Side-chain replacements in an antibody Fv against a phage protein

The starting design was an antibody Fv modelled against a phage protein from Eubacteriales, whose sequence here may be a single domain. Every structure and outcome below was predicted by computation, and none was measured. Residues are numbered sequentially along each chain, not by an antibody scheme.

Target: MADNCIVCGKSLSISQYSGDGKYKSCPSCSQNNGKEHVYYEYPEHFGTTQKRASAKRPEGPQSHCESCRFDRGTYPKETLCREINK

Starting design: VH: QVQLVQSGAEVKKPGSSVKVSCKASGGSISIHPEGWVRQAPGQGLEWVGSVIAIFGQTNYARKFQGRVTITADKSSNIAYMELTSLRFEDTAVYYCARGVLWNSDDSGYFTVDAFYVWGQGTTVTVSS VL: QSALTQPPSASGSPGQSVTISCTGTYNDDGDLDFVSWYQQHAGKVPKLMIFEDDKRASGVPDRFSGSKSGNTASLTVSGLQAEDEADYYCSSGDDDDGLVVFGGGTKLTVL

In silico complex, binder last:
Amino acid sequence: MADNCIVCGKSLSISQYSGDGKYKSCPSCSQNNGKEHVYYEYPEHFGTTQKRASAKRPEGPQSHCESCRFDRGTYPKETLCREINK
Amino acid sequence: QVQLVQSGAEVKKPGSSVKVSCKASGGSISIHPEGWVRQAPGQGLEWVGSVIAIFGQTNYARKFQGRVTITADKSSNIAYMELTSLRFEDTAVYYCARGVLWNSDDSGYFTVDAFYVWGQGTTVTVSS
Amino acid sequence: QSALTQPPSASGSPGQSVTISCTGTYNDDGDLDFVSWYQQHAGKVPKLMIFEDDKRASGVPDRFSGSKSGNTASLTVSGLQAEDEADYYCSSGDDDDGLVVFGGGTKLTVL
């Protein structure tokens, strides 16, 4: 049902992290792109919450970037999945 | 800053339908949740439903299921709420509001956390 | 569907603190999910004050604070001022089904 990224094959609606942990994909931005995951620098562009805390990510990162959660009118520099996984 | 501008007041007869529009001046309604909240005269706020268009998700309050349809037109950046089989008790101000997008895990379910921008309201009066 | 109960009224004098409660009362008695609070002056549109239990919305003075314990959320207004006289609504969503509920509202009077 969900669209899959043409680069990594994983669902656009589910956040991914870059191998170095410096980037995180935003599900809303990725689904809007429609072809591949859209990443932003992590943690800079994501908020946190205790409700998402886990052993792997104890800070509890928000799934969607701050610009998608609160329409700020501006988005940070995108990094596409093809750039992350080259 | 996003602004939400709603269509004008409506006077309707019982049994008819009304369709209220909500145009966003910023931020795509495709990727941002839009909720609808009504307020009858002298009464409190009552959630009607919400749409999260990019994920194909619409949720309605139980009392409105079967009578309400909420849609979003990405190309015009307009959301709509249509309420059918109108009754006298449907007389209210109807607000559209932009929501904060939230999901607790990878369940595939997306919810609205809070409503941080509100339209000016559309008065719907049901009168015979 | 969950229900949220608020006192119908609250009051305080200028400079005092007032706390408004919001309690889940429906047959699903689990802890509340995220709670938000809205202020509505007479004849005006609602304004978000608090979201995610205790976070202030942009431009909201720090004399407004939120908290939550178990099934009860609270909005505290300290240093009460005349312009704080308004109706206040809590709201909570259900993470599992995406439904949203508002409390019945509290009319805050500044004496």

The heavy chain supplied most of the interface. Its CDR-H1 lay against target Asn32, Cys68 and Asp71, while its CDR-H2 covered a patch around target Pro27 and Gln31. Its CDR-H3 stretched from target Lys51 and Arg52 past His64 to Arg69, Phe70 and Asp71. The light chain touched target Phe70 and offered acidic side chains to target Lys51 and Arg69.

1. Heavy-chain Ile31Arg and Ser104Lys with light-chain Phe34Ile ranked better than the start. Heavy-chain Arg31 kept the contact with target Asn32 and also reached Tyr75, while the backbone of heavy-chain Lys104 gained a hydrogen bond to target Arg52. Light-chain Ile34 still rested on target Lys51. These gains may have outweighed lost bonds to target Arg69, though no replacement was tested alone. This mutant became the running best.

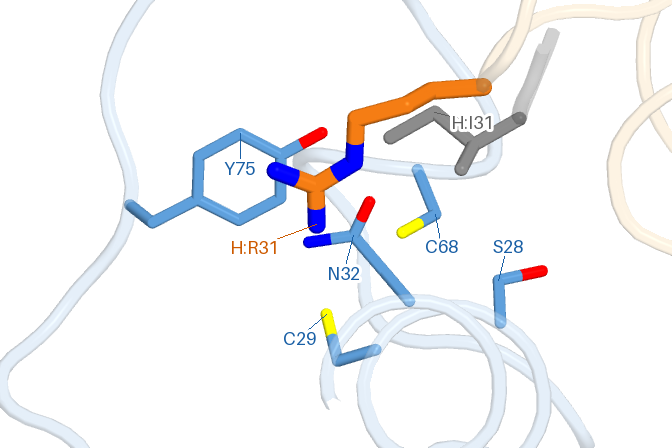
Heavy-chain Ile31Arg is shown with the old side chain gray, the new one orange, and target residues including Asn32 and Tyr75 blue. The close-ups each come from a single predicted structure, whose polar contacts are dashed; the discussion ignores those that don't recur across predictions.

2. Heavy-chain Arg31Asn with light-chain Phe51Ile ranked far lower and was discarded. The original side chains had touched target Asn32 and Tyr75, and target Phe70, respectively. Smaller residues may have covered those aromatic rings poorly, but the mutant could not be placed reliably enough to tell.

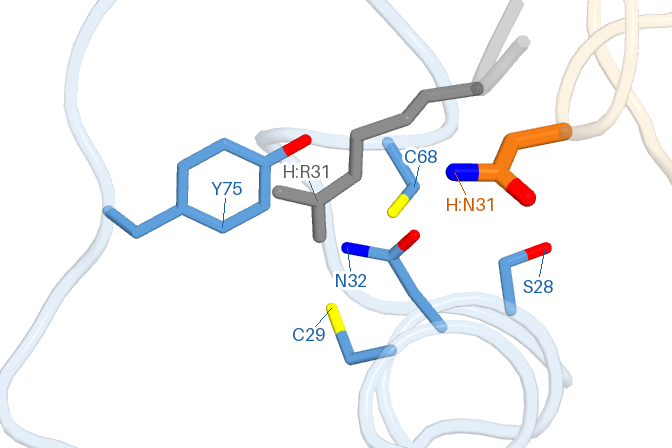
Heavy-chain Arg31Asn appears with target Ser28, Asn32 and Tyr75.

3. Heavy-chain Leu101Ile was predicted to stabilize the complex and was carried forward. Both isomers lay against target His64, and heavy-chain Phe110 now also met target Ser13. Branching closer to the backbone may have adjusted the loop's shape while preserving its hydrophobic contact.

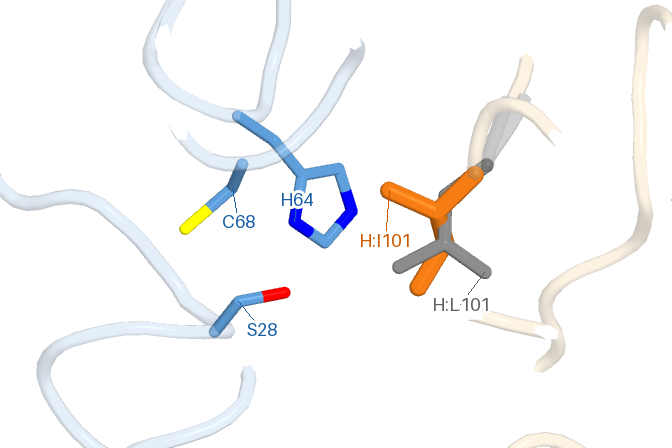
Heavy-chain Leu101Ile is drawn beside target Ser28, His64 and Cys68.

4. Together, heavy-chain Arg98Lys, Asp105Tyr and Asp106Leu ranked far worse than the running best. No dependable binding geometry emerged. Heavy-chain Asp106 had formed a salt bridge with target Arg52, which leucine cannot do, while the other two positions had only grazed the target. Removing two acids near that arginine was a plausible cost.

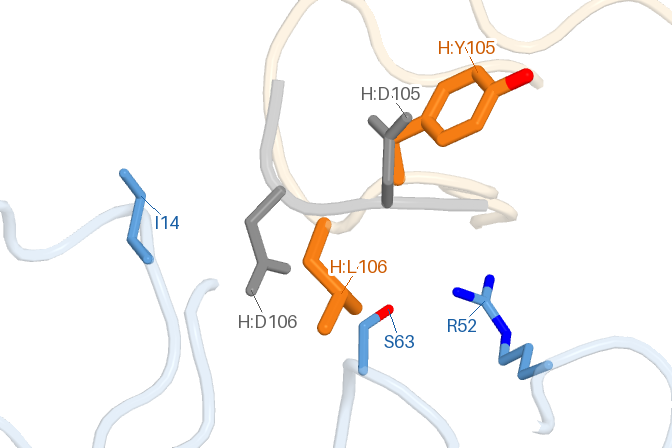
Heavy-chain Asp106Leu and Asp105Tyr are shown with target Ile14, Arg52 and Ser63.

5. Heavy-chain Asn103Ser and Lys104Ser with light-chain Ile34Tyr were expected to reduce affinity sharply. Heavy-chain Asn103 had hydrogen-bonded through its side chain to target Ser63 and His64, whereas serine bonded only through its backbone. Heavy-chain position 104 also lost its backbone bond to target Arg52. A new hydrogen bond from light-chain Tyr34 to target Thr49 apparently did not compensate.

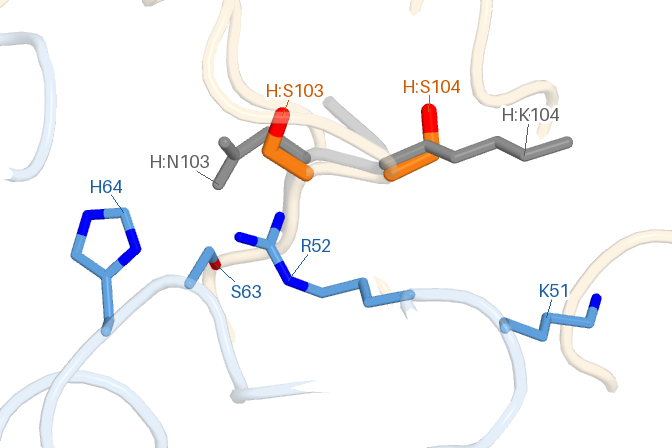
Heavy-chain Asn103Ser and Lys104Ser appear with target Lys51, Arg52, Ser63 and His64.

6. The mutant carrying heavy-chain His32Arg and Asn103Ser was far inferior by the score. The arginine exchanged histidine's bond to the target Cys68 backbone for bonds to the backbone of target Ser67 and Phe70, adding a salt bridge to target Asp71 and a hydrogen bond to Tyr75. The serine lost the bonds to target Ser63 and His64, which looked the likelier cause of the decline. The running best stood.

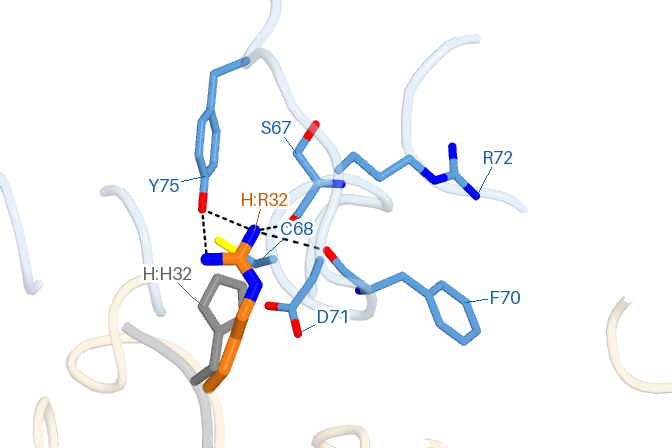
Heavy-chain His32Arg is drawn among target Ser67, Cys68, Phe70, Asp71 and Tyr75.

7. Pairing heavy-chain Trp102Tyr with Asn103Ser gave a mutant that ranked far lower. Its placement was too uncertain to yield contacts. The tryptophan had spread across target Thr49, Lys51 and Arg52, and a smaller ring may have covered them less well, but the serine was also a suspect.

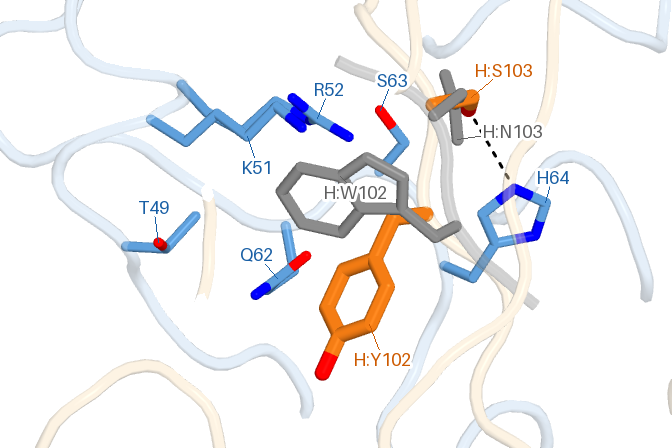
Heavy-chain Trp102Tyr and Asn103Ser are shown near target Thr49, Lys51, Arg52 and Ser63.

8. Heavy-chain Gly99His, Ile101Val and Asn103Tyr were predicted to destabilize the complex severely. The glycine had brushed target Arg69, the isoleucine had leaned on target His64, and the asparagine had bonded to target Ser63 and His64. Two bulky rings might have crowded this stretch, although no trustworthy structure was available to show it.

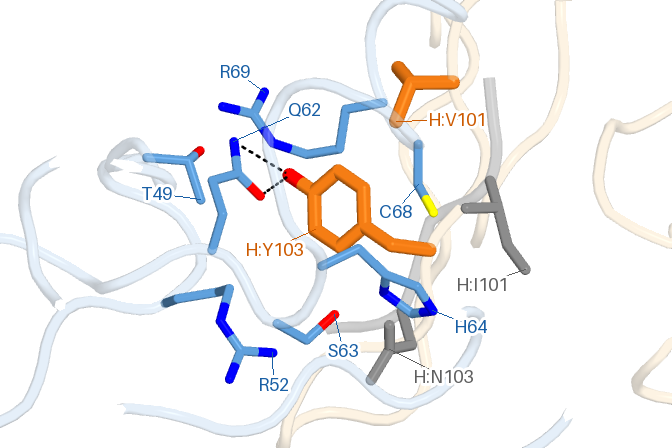
Heavy-chain Asn103Tyr and Ile101Val appear with target Arg52, Ser63, His64 and Arg69.

9. Heavy-chain His32Arg with light-chain Asp94Asn ranked higher, and both entered the running best. Where histidine had bonded to the target Cys68 backbone, arginine again engaged the backbone of target Ser67 and Phe70 and formed a salt bridge with Asp71. Its positive, hydrogen-donating tip suits a site lined with carbonyls and an acid. Light-chain position 94 had no lasting target contact before or after, so arginine was the more plausible contributor, though this was not isolated.

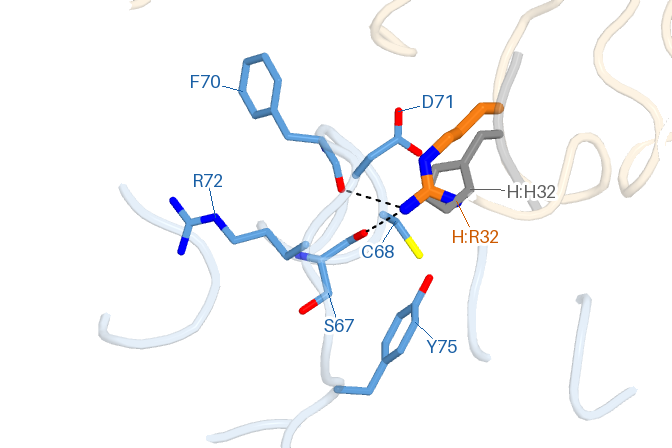
Heavy-chain His32Arg is shown beside target Ser67, Cys68, Phe70 and Asp71.

10. The combination of heavy-chain Lys104Ile, Phe110Tyr and Tyr116Arg ranked far worse. The original residues had met target Arg52, target Ser13 and His64, and target Asp71, respectively. With no credible arrangement of the new complex, the loss could not be assigned among them.

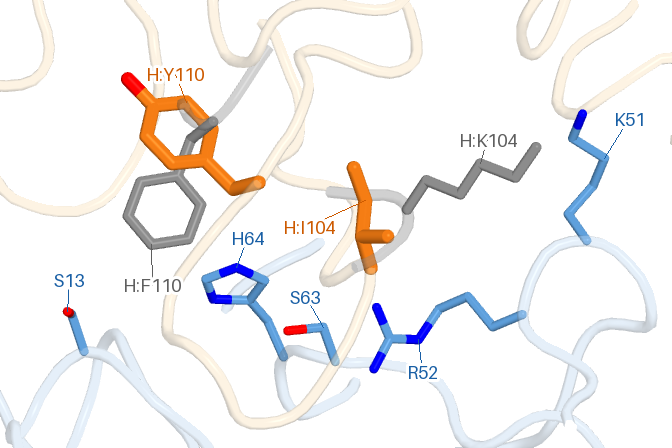
Heavy-chain Lys104Ile and Phe110Tyr are overlaid on the earlier design's pose, near target Ser13, Arg52 and His64.

11. Heavy-chain Trp102Tyr, Asn103Gly and Asp113Gly were expected to reduce affinity. The binder shifted, and the tyrosine lay on target Arg69 instead of tryptophan's patch at target Thr49, Lys51 and Arg52. Heavy-chain Gly103 could offer only backbone bonds, and heavy-chain position 113 had no persistent contact in either form. New bonds from heavy-chain Asp105 to target Ser15 seemingly fell short of making up the difference.

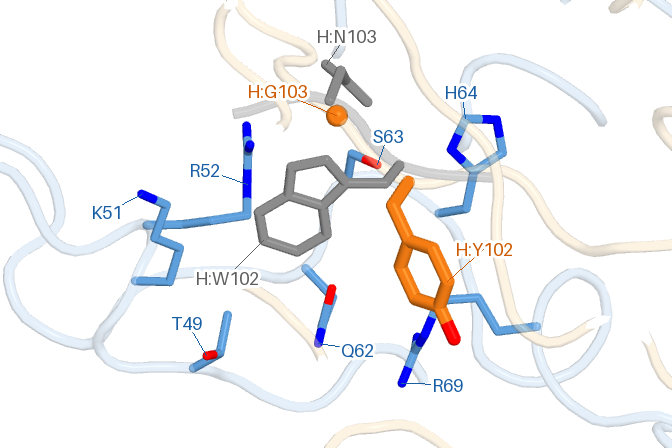
Heavy-chain Trp102Tyr and Asn103Gly are drawn with target Lys51, Arg52, Ser63 and Arg69.

12. On its own, heavy-chain Tyr116Arg ranked far lower. Tyrosine had both pressed against target Asp71 and hydrogen-bonded to it, while the mutant had no well-defined placement. An opposite charge was therefore not enough near this acid, perhaps because the ring's shape mattered. This replacement could also have accounted for the decline of mutant 10.

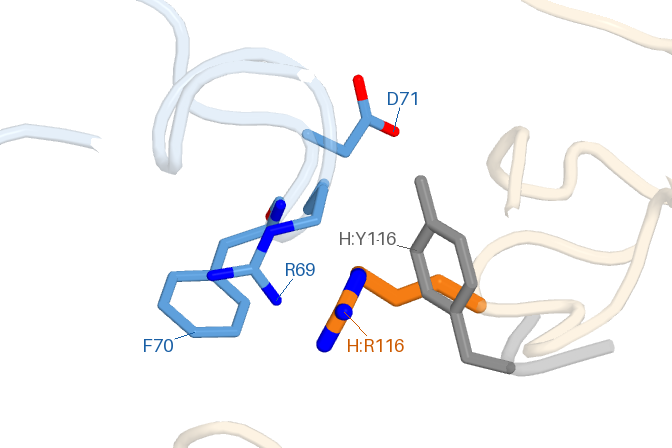
Heavy-chain Tyr116Arg appears beside target Arg69, Phe70 and Asp71.

13. Heavy-chain Arg32Pro and Asn103Ser with light-chain Phe51Val proved far inferior by the score. The new contacts could not be established. Proline cannot reproduce arginine's salt bridge to target Asp71, serine is shorter than the asparagine that reached target Ser63 and His64, and valine offers target Phe70 less surface, so any of them might have contributed.

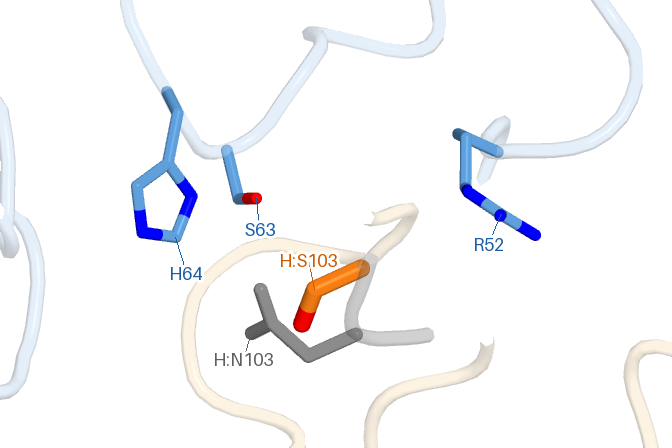
Heavy-chain Asn103Ser is shown with target Arg52, Ser63 and His64.

14. Light-chain Asp33Tyr was predicted to destabilize the complex greatly. The aspartate had no consistent target contact in the running best and the tyrosine only skimmed target Lys51, so direct contacts explained little. Longer-range attraction to that lysine may have been lost. Elsewhere, bonds from heavy-chain Lys104 to target Arg52 and from light-chain Glu52 to target Thr49 disappeared.

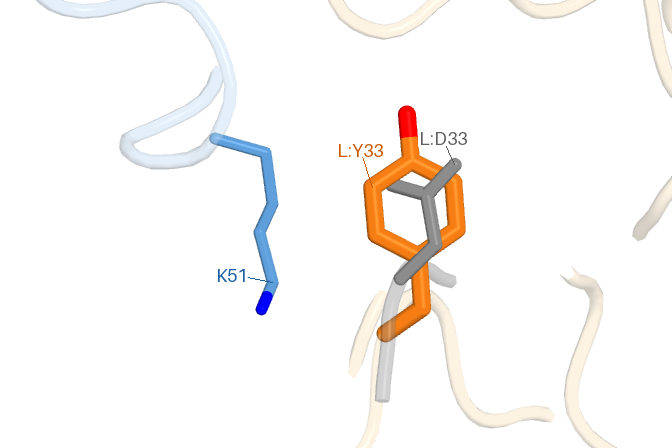
Light-chain Asp33Tyr is drawn with target Lys51.

15. With heavy-chain Asp105Asn and Tyr116Asn, the design ranked far worse. Neither asparagine held on to the target. The aspartate had only grazed target Arg52, so losing tyrosine's packing and hydrogen bond at target Asp71 seemed the larger cost, in keeping with mutant 12.

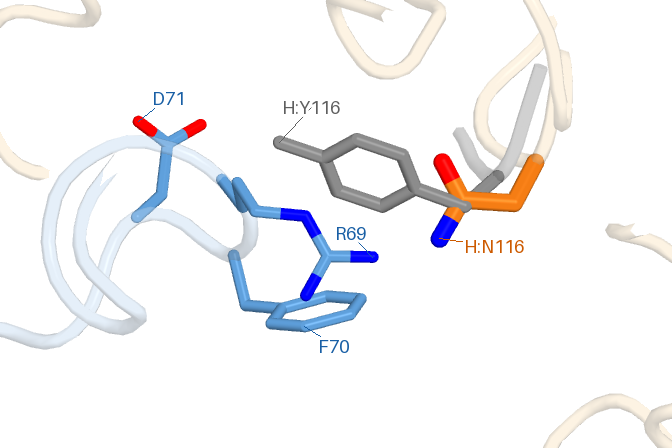
Heavy-chain Tyr116Asn appears with target Arg69, Phe70 and Asp71.

16. Heavy-chain Arg32Leu alone was expected to reduce affinity substantially. Leucine made no sustained contact, giving up the salt bridge to target Asp71 and the bonds to the backbone of target Ser67 and Phe70. This suggested that the site rewarded reach and polar bonding over hydrophobic bulk.

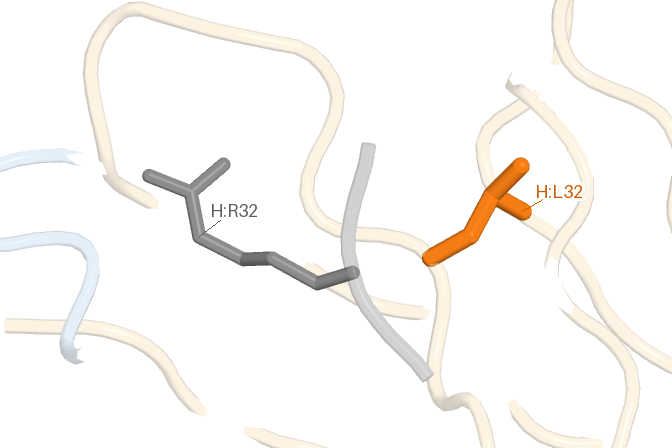
Heavy-chain Arg32Leu is shown with the old binder overlaid on the new pose and no target residue near enough to draw.

17. As a single replacement, heavy-chain Asn103Ser ranked far lower. Serine kept bonds to target Arg52 and His64 but lost the one to Ser63. Nearby, heavy-chain Lys104 lost its bond to target Arg52 and heavy-chain Asp106 left target Ile14. Asparagine probably helped organize this loop, and its loss could explain why mutants 6 and 9 fared so differently with the same arginine.

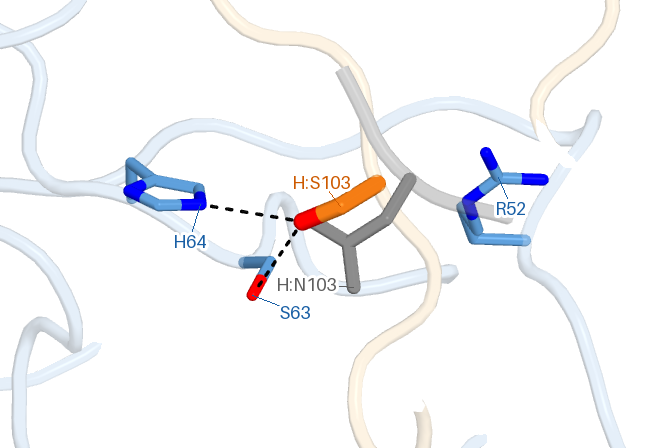
Heavy-chain Asn103Ser is drawn beside target Arg52, Ser63 and His64.

18. Heavy-chain Arg32His with Phe110Leu was far inferior by the score. Histidine bonded to target Tyr75 and the Cys68 backbone but lacked the salt bridge to target Asp71. Leucine did not retain phenylalanine's contacts with target Ser13 and His64, and heavy-chain Asn103 also lost its bond to that target histidine. Either replacement, or both, may have been responsible.

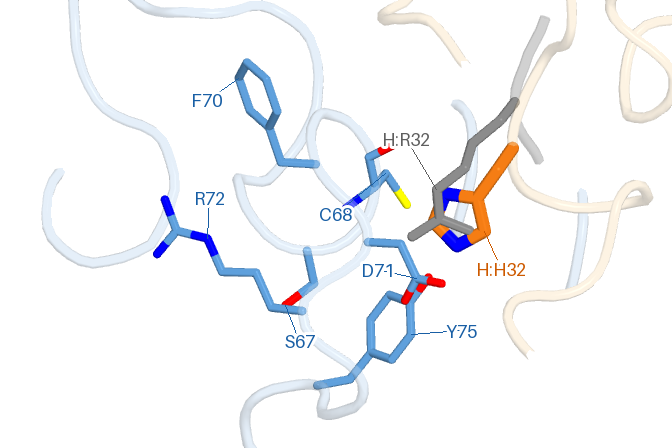
Heavy-chain Arg32His appears among target Cys68, Phe70, Asp71 and Tyr75.

The best design overall was mutant 9, which ranked far better than the start and had a moderately confident predicted interface. It carried heavy-chain Ile31Arg, His32Arg, Leu101Ile and Ser104Lys, with light-chain Phe34Ile and Asp94Asn.

Final design: VH: QVQLVQSGAEVKKPGSSVKVSCKASGGSISRRPEGWVRQAPGQGLEWVGSVIAIFGQTNYARKFQGRVTITADKSSNIAYMELTSLRFEDTAVYYCARGVIWNKDDSGYFTVDAFYVWGQGTTVTVSS VL: QSALTQPPSASGSPGQSVTISCTGTYNDDGDLDIVSWYQQHAGKVPKLMIFEDDKRASGVPDRFSGSKSGNTASLTVSGLQAEDEADYYCSSGNDDDGLVVFGGGTKLTVL

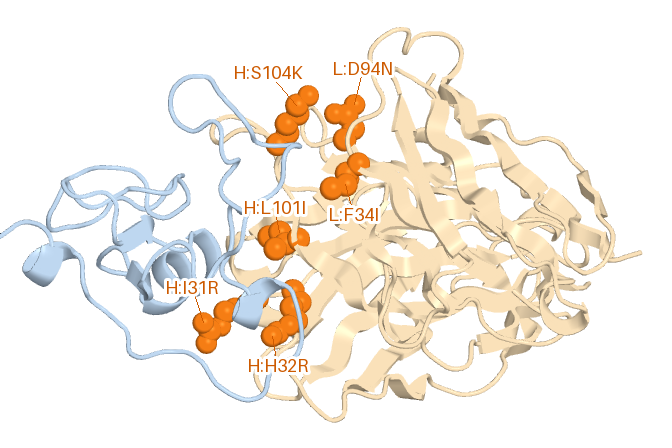
The whole final complex is shown with the target pale blue, the binder pale orange, and side chains that differ from the start as orange spheres.

The predictions favored a binder that engaged two regions of this target. Around target Asp71, they preferred a long, positive hydrogen-bond donor, arginine, at heavy-chain position 32, and tyrosine's ring and hydroxyl at heavy-chain position 116. Around target Arg52, Ser63 and His64, they preferred asparagine's amide at heavy-chain position 103 and isoleucine over leucine at heavy-chain position 101. Single replacements supported each of these choices, as well as keeping light-chain Asp33 despite its lack of direct contact.

Other preferences were less certain because they came from combined replacements. These included heavy-chain Arg31 against target Tyr75, heavy-chain Asp106 opposite target Arg52, and the aromatic side chains of heavy-chain Trp102, heavy-chain Phe110 and light-chain Phe51. Heavy-chain Ile54, Phe55 and Val100 supplied hydrophobic contacts but were never varied.

The predictions argued against shrinking the interface aromatics, removing acids near target Lys51 and Arg52, or exchanging heavy-chain Asn103 even for another small polar residue. They also favored positive charge only where it fitted: beside the same target Asp71, arginine was preferred at heavy-chain position 32 and strongly disfavored at heavy-chain position 116.